# A nanobody interface on the toxin RelE

## The starting interface

The starting design is a nanobody modelled against a helix and the adjoining strand and loops of RelE, a bacterial addiction module toxin.

Target sequence: MSRVREIVRSTQFKRDFKKISASGRYSVSDFLEVVNLLAHDIPLPQKNRDHALTGEWKGFRECHIKPDWLLIYEKPQGQLILVLARTGSHSELF

Starting nanobody: QVQLQESGGGLVQPGSSLRLSCAASGFTFSKYSMHWVRQAPGKGPEWVSIINSDGDSTNYATSVKGRFSISRDNPSKTLYLQMNSLRPEDSAVYYCARMTLYLDDSGDRFKPEYYRGQGTQVTVSS

Predicted starting complex, target first:
């Protein structure tokens, strides 16, 4: 509880997030709640369907802020950081 | 102005049950996930449980899963932890907590924010 990860956003994440924010469909507070849990290393509730990715995304994880609002992130080994890699719908990211 | 006040701790024998309560004020309780955290003497804080804002999703540390049950009552702004089958290793000060993150005014930085109460002591001893 005494440690919180430093949050690092990729360039592509910033573009992704700007696009979703401009759509007006989703609440930033839903995103912030999920990122807050990740930064504090608290397991996500089951509804977020957090899981490891494979293949080209090996080492990254995916969770669902909403059913079709995904967050791809990484917690690099040995570092107290949270990397936000991509966000968006399944069709936009895959 | 966020206030959290825990109660319900005590000294009990192994195998006993206790129910902790946490009274919340100074914020819109129903908009936040809430947590229980505990800290035993000489140890760092240990996360225990989370319940989401609606109360329909919960999770637990493996050390307490199946024995502890988190719940909330949003109208009364109260968080609960039902602790069953208590063991000596459950002895700790228990805190309810609101752990949140927000974007600053510029929208460029995530700022962490953590609130907890004074805690309530649970001691499990034969």
């Amino acid at each position: 509880m005494s440690r919180v990860r430093e949050i690092v956003r990729s360039t592509q994440f910033k573009r992704d997030f700007k696009k979703i924010s401009a759509s007006g469909r989703y609440s930033v507070s839903d995103f912030l709640e999920v990122v807050n849990l990740l930064a504090h290393d608290i397991p996500l509730p089951q509804k977020n369907r957090d899981h490891a990715l494979t293949g080209e995304w090996k080492g990254f994880r995916e969770c669902h802020i909403k059913p079709d609002w995904l967050l791809i992130y990484e917690k690099p080994q040995g570092q107290l950081i949270l990397v936000l890699a991509r966000t968006g719908s399944h069709s936009e990211l895959f | 102005q966020v206030q959290l006040q825990e109660s319900g701790g005590g000294l009990v024998q192994p195998g006993s049950s206790l129910r902790l309560s946490c009274a919340a004020s100074g914020f819109t309780f129903s908009k936040y996930s809430m947590h229980w955290v505990r800290q035993a003497p000489g140890k760092g804080p240990e996360w225990v449980s989370i319940i989401n804002s609606d109360g329909d999703s919960t999770n637990y540390a493996t050390s307490v899963k199946g024995r502890f049950s988190i719940s909330r009552d949003n109208p009364s702004k109260t968080l609960y932890l039902q602790m069953n089958s208590l063991r000596p290793e459950d002895s700790a000060v228990y805190y309810c907590a609101r752990m949140t993150l927000y974007l600053d005014d510029s929208g460029d930085r995530f700022k962490p924010e953590y609130y907890r109460g004074q805690g309530t002591q649970v001691t499990v001893s034969s």

Numbering is sequential along each chain and follows no antibody scheme. In CDR3, Met99, Leu101 and Phe110 lie along the target helix, with Phe110 also reaching the strand and Asp108 forming a backbone hydrogen bond to target Arg9. Framework Trp47 rests on the target's Ile42 and Pro43.

All structures and binding changes here come from computation on predicted interfaces, not from measurement. Each candidate is built on the best design so far, the incumbent, and compared with it.

## CDR3 and the CDR2 edge

The first candidate combines M99L and Y102P. Met99 touches target Met1 and Ile42 and makes a backbone hydrogen bond to Asn36, while Tyr102 grazes target Leu32. Predicted target engagement is reduced. No reliable pose emerges, so although proline may distort the loop, neither replacement can be blamed individually.

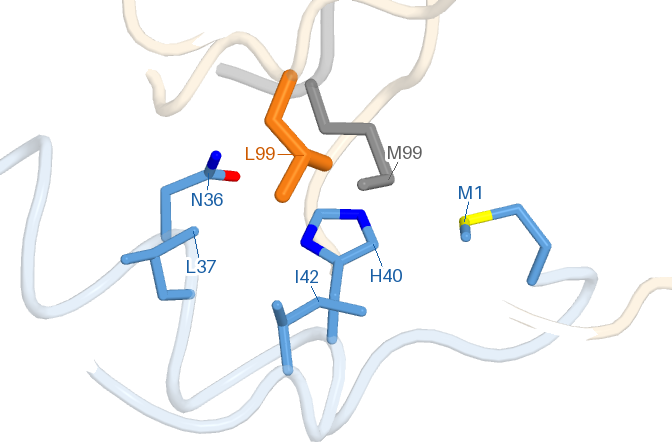
M99L is laid onto the incumbent's pose near target Met1, Asn36 and Ile42, with the old side chain gray, the new one orange and target residues blue. These views use one predicted model apiece and draw its polar contacts as dashes; only those that persist from model to model count as bonds in the text.

S57Q and L101I replace a serine that skims target Pro45 and Lys47 and a leucine seated on target Val35 and Asn36. In terms of predicted binding, the pair is neither a gain nor a loss, and it is set aside. Gln57 hydrogen-bonds to target Lys47, Ile101 meets target Ile7, Asn36 and His40, and Leu103 settles on target Leu32. New contacts evidently need not bring a net benefit.

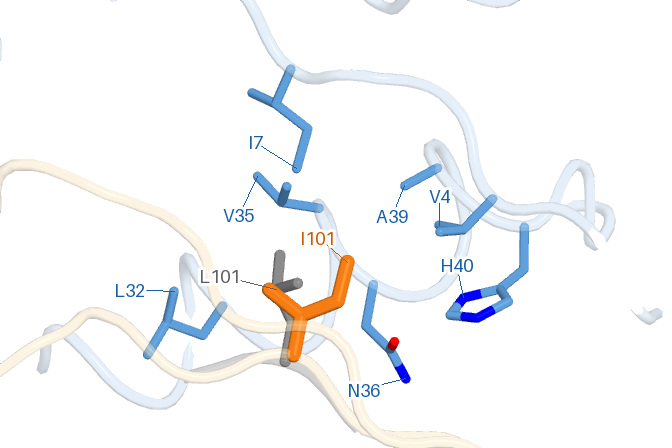
L101I is shown among target Ile7, Val35, Asn36 and His40.

N59D puts a charge where asparagine brushes target Pro43 and Leu44. In its presence, modelled binding appears diminished. There is no dependable pose to interpret, but a carboxylate may be costly to desolvate beside these nonpolar residues.

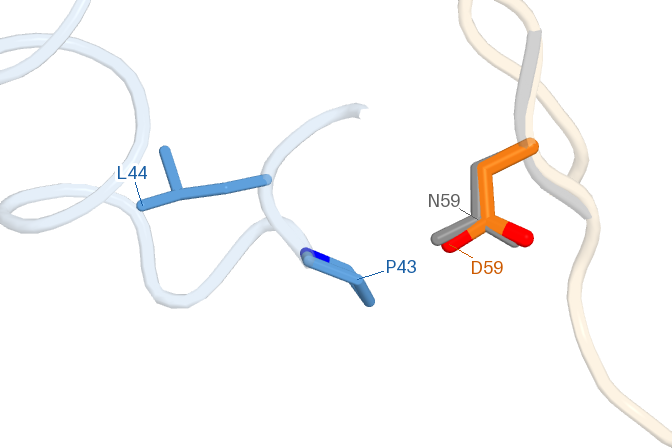
N59D is superimposed on the incumbent's pose beside target Pro43 and Leu44.

L101F gives an aromatic ring to the position touching target Val35 and Asn36. Computed engagement is comparable to the incumbent's, and leucine stays. The ring contacts target Ile7 and Ala39 instead, probably exchanging one hydrophobic patch for another of similar value.

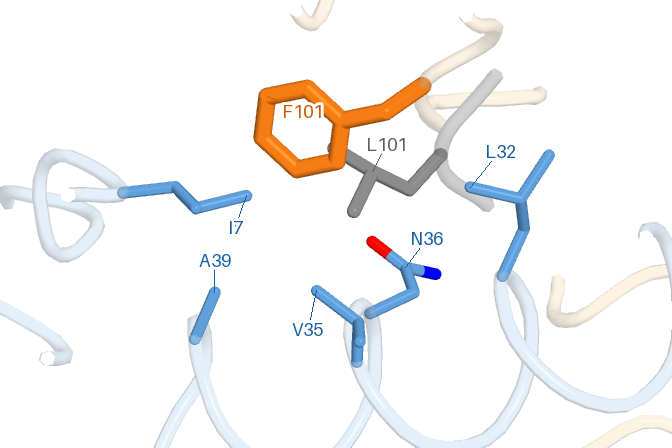
L101F is shown with target Ile7, Val35, Asn36 and Ala39.

P112F and Y114D change a proline that scarcely reaches target His40 and a tyrosine lying against target Met1. For predicted binding, this is a large improvement, and both replacements enter the incumbent. Phe112 nestles among target Val4, Ile7, Ala39 and His40, Asp114 lightly touches the same histidine, and Leu101 gains target Leu32. Burial of a largely nonpolar patch is a plausible cause, though this candidate does not separate the two replacements.

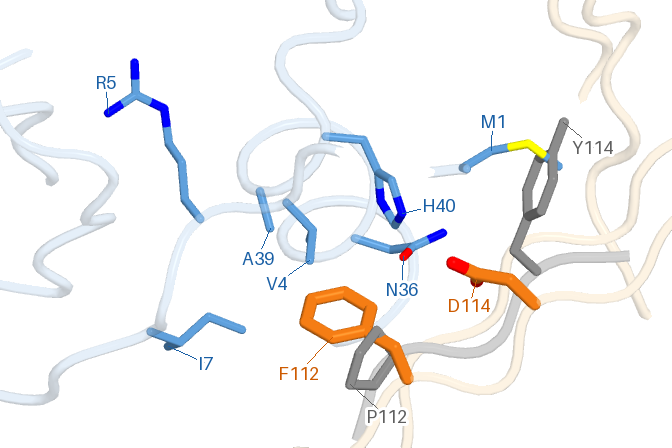
P112F and Y114D are shown with target Met1, Val4, Ile7, Ala39 and His40.

## Along the target helix

S33Y enlarges the CDR1 residue that hydrogen-bonds to target Glu33. With tyrosine present, predicted binding appears greatly diminished. No pose can be trusted, but the ring may be too bulky for a site that accommodates serine's small side chain.

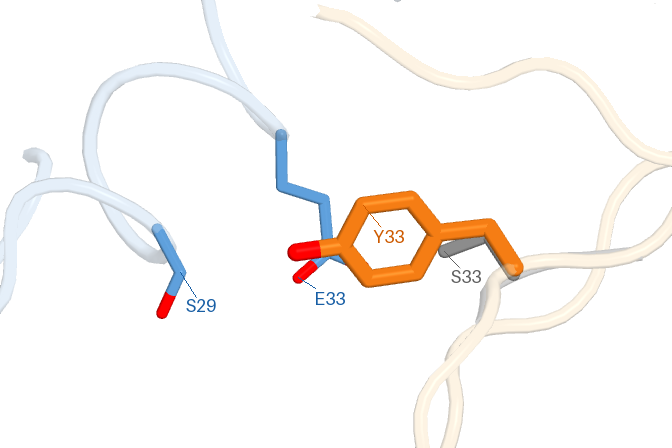
S33Y is overlaid on the incumbent's pose near target Ser29 and Glu33.

The next candidate pairs L101Y with G107D. Leu101 now contacts target Ile7, Leu32, Val35 and Asn36, and Gly107 just reaches target Arg9. Modelled engagement is sharply reduced. Tyr101 leaves target Leu32 and Val35 for Val4 and Ala39 and hydrogen-bonds to the Arg5 backbone, while Asp107 finds no stable partner. The pose shifts, parting Trp47 from target Pro43 and Phe112 from target Ile7, and breaking Met99's backbone hydrogen bond. The tyrosine may displace its neighbours, or the loop may need glycine's flexibility.

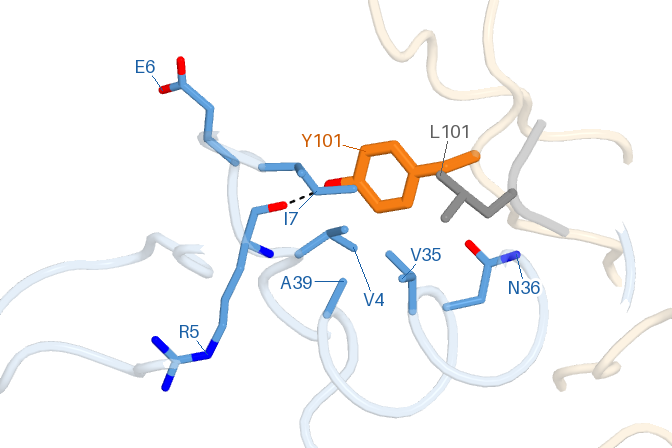
L101Y is shown with target Val4, Arg5, Ile7, Asn36 and Ala39.

N52D alters a CDR2 asparagine in marginal contact with target Glu33 and Lys47. In terms of computed binding, it is an improvement, and it joins P112F and Y114D in the incumbent. The contacts do not explain why: Asp52 has no persistent target partner, while Val37 loses target Met1 and Ile50 loses target Leu37. Longer-range attraction to the target's Lys47 is one possibility.

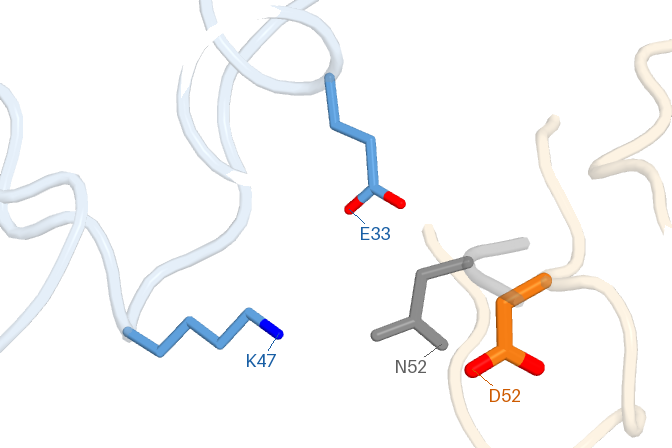
N52D is shown near target Glu33 and Lys47.

M99V shortens a residue that now leans on target His40 while keeping its backbone hydrogen bond to Asn36. In its presence, predicted binding appears much diminished. Val99 retains that bond but contacts target Met1 in place of His40. Asp114 loses the hydrogen bond it has by now formed with that histidine, and Arg116 loses target Met1. These losses seem to outweigh contacts gained by the nanobody's Ser33, His35 and Ile50, suggesting that methionine's long, unbranched chain helps organize this region.

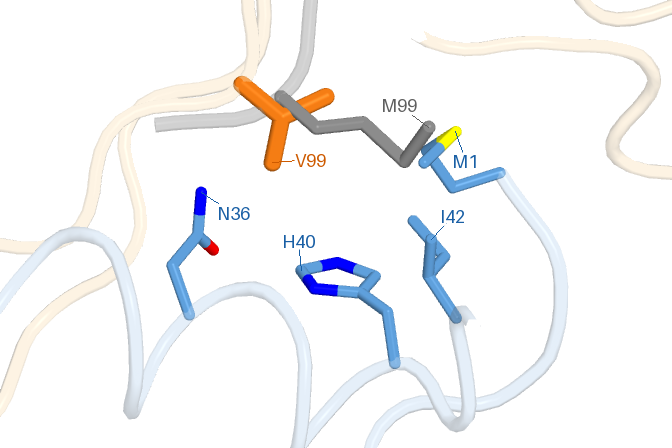
M99V is shown with target Met1, Asn36, His40 and Ile42.

## Between helix and strand

F112W enlarges the ring lodged among target Val4, Ile7, Ala39 and His40. Predicted engagement falls far below the incumbent's. Trp112 keeps those partners and adds target Asn36, and Asn59 gains a hydrogen bond to the backbone of target Pro43, but Asp114 loses its bond to target His40. The larger indole may fit only by disturbing its surroundings.

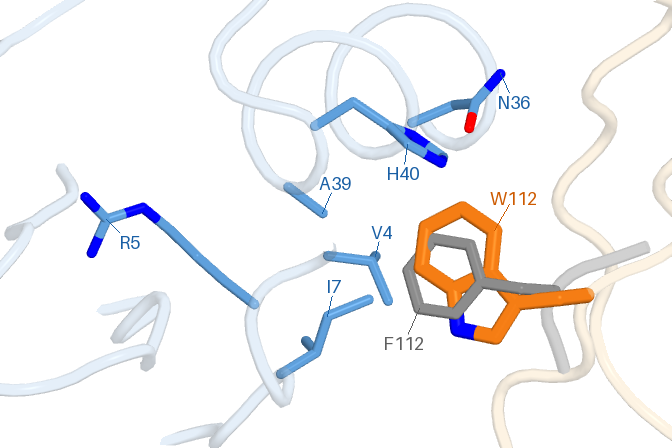
F112W is shown among target Val4, Ile7, Asn36, Ala39 and His40.

F112S places a small polar side chain on the same patch. For modelled binding, it is a step backward. Ser112 only grazes target Val4 and His40, presumably leaving exposed the surface that the ring covered.

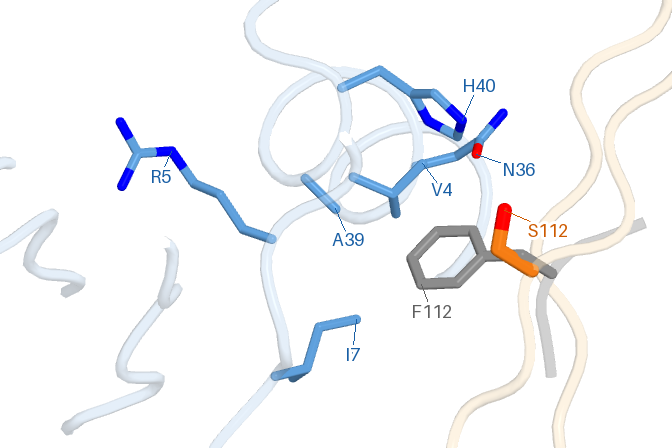
F112S is shown facing target Val4, Ile7, Ala39 and His40.

F110E substitutes an acid for the ring that contacts target Ile7, Arg9, Phe31 and Leu32. With glutamate present, computed binding appears diminished. Glu110 keeps target Ile7 and forms a salt bridge with Arg9, but gives up Phe31 and Leu32, and the nanobody's Asp108 loses its backbone hydrogen bond. The charge pair apparently cannot repay those losses.

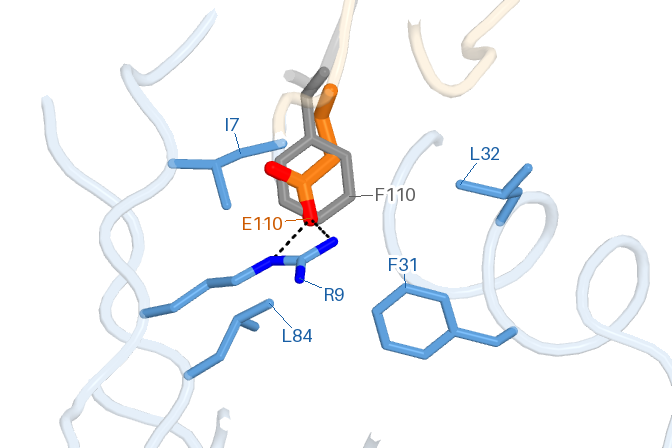
F110E is shown with target Ile7, Arg9, Phe31 and Leu32.

## The target loop beside CDR2

N59Y introduces a phenol where asparagine lightly touches target Pro43, Leu44 and Pro45. Predicted engagement is reduced. Tyr59 lies against target Pro45 and Ile50 gains target Ile42, but Arg116 loses target Met1, perhaps because accommodating the ring perturbs the wider interface.

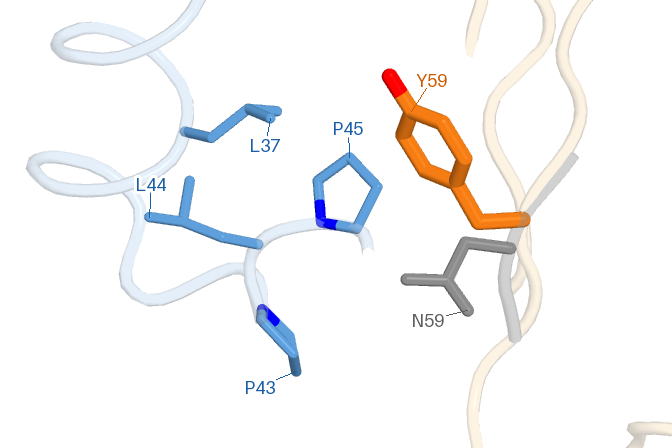
N59Y is shown beside target Pro43, Leu44 and Pro45.

N59F presents the same loop with a ring lacking the hydroxyl. In terms of predicted binding, it is a large step backward. Phe59 also rests on target Pro45, which does not explain the decline. Together with the aspartate and tyrosine results, this suggests a preference for a compact, neutral, polar residue.

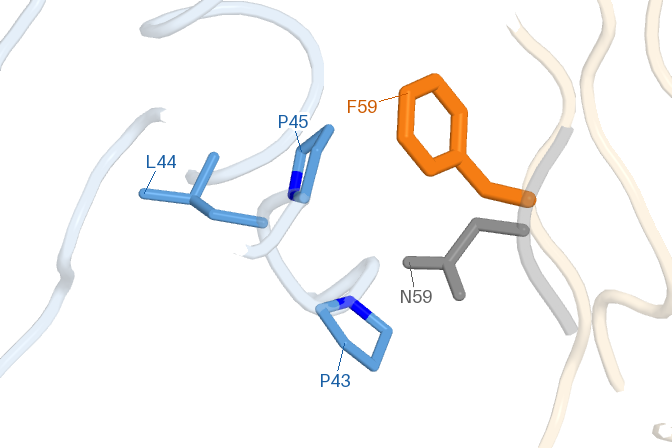
N59F is shown beside target Pro43, Leu44 and Pro45.

## The patch around target His40

F112L puts an aliphatic side chain in place of the ring contacting target Val4, Ile7, Ala39 and His40. In its presence, modelled binding appears greatly diminished. Leu112 holds target Val4 and His40 but misses Ile7 and Ala39, so hydrophobicity seems insufficient without the ring's reach and shape. Size alone is no explanation either, since serine costs less.

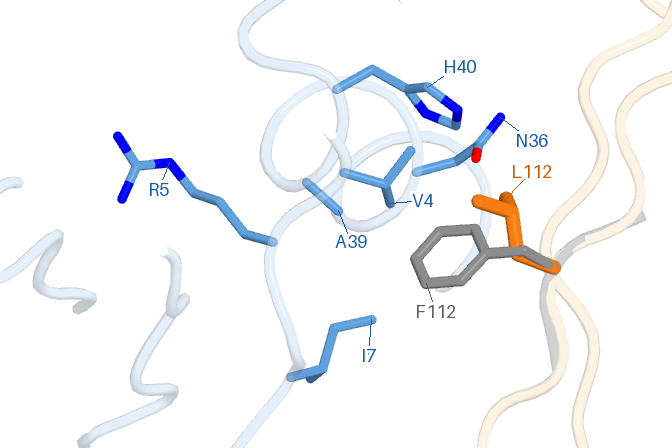
F112L is shown among target Val4, Ile7, Ala39 and His40.

F112P and D114Y restore the starting residues, replacing that ring and the aspartate hydrogen-bonded to target His40. Computed engagement is reduced. Pro112 makes no lasting contact, and Tyr114 returns to target Met1 as Arg116 leaves it. A new hydrogen bond from Asn59 to the backbone of target Pro43 apparently fails to compensate for the uncovered patch.

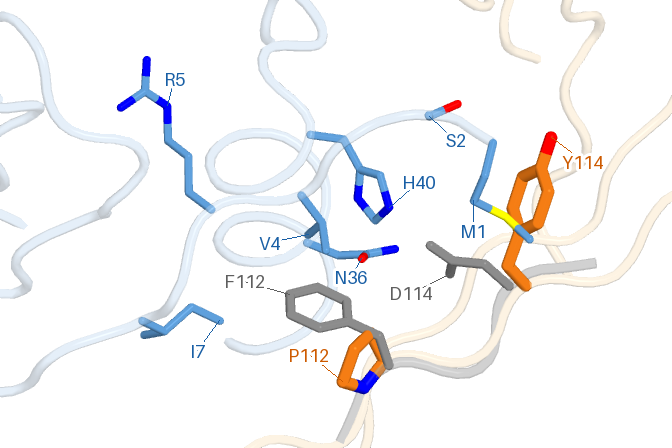
F112P and D114Y are shown with target Met1, Val4, Ile7 and His40.

F112P alone removes the ring from the same patch while retaining Asp114. For predicted binding, it is a large step backward. Pro112 contacts only target Val4, and Leu101 loses target Leu32, although Asp114 now rests against target His40. This supports Phe112 as the main source of the earlier paired gain, and suggests that any benefit from Asp114 depends on the ring.

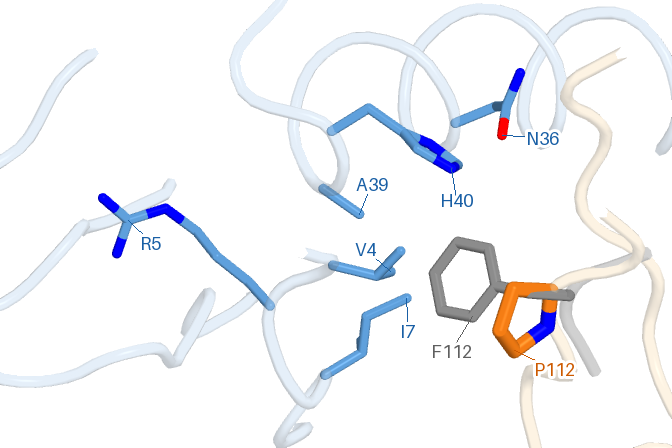
F112P is shown with target Val4, Ile7, Ala39 and His40.

## What RelE asks of a binder

The best design carries N52D, P112F and Y114D. It has a confidently modelled interface and is predicted to bind far better than the starting nanobody.

Final nanobody: QVQLQESGGGLVQPGSSLRLSCAASGFTFSKYSMHWVRQAPGKGPEWVSIIDSDGDSTNYATSVKGRFSISRDNPSKTLYLQMNSLRPEDSAVYYCARMTLYLDDSGDRFKFEDYRGQGTQVTVSS

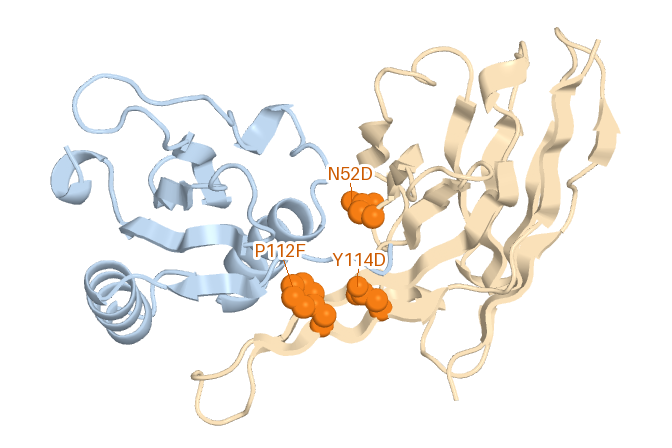
The whole final complex is shown with the target pale blue, the binder pale orange and the side chains changed by N52D, P112F and Y114D as orange spheres.

The predictions favor a CDR3 that covers the nonpolar surface between the target's helix and strand. Phenylalanine is preferred at nanobody position 112, against target Val4, Ile7, Ala39 and His40, and at 110, against target Ile7, Arg9, Phe31 and Leu32. Position 101 suits leucine, with other hydrophobic residues tolerated in the starting background, while 99 favors methionine. Around this core, Asp108 and Asp114 hydrogen-bond to target Arg9 and His40 respectively, framework Trp47 covers target Ile42 and Pro43, and the nanobody's own Pro45 and Arg116 meet target Met1.

At the periphery, the predictions favor small polar residues: serine at 33, aspartate at 52 and asparagine at 59. They argue against tyrosine at 33, an acid or ring at 59, valine at 99, trading the ring at 110 for a salt bridge, and larger or smaller substitutes at 112. On this surface, preserving the fit of neighbouring side chains appears to matter more than adding contacts.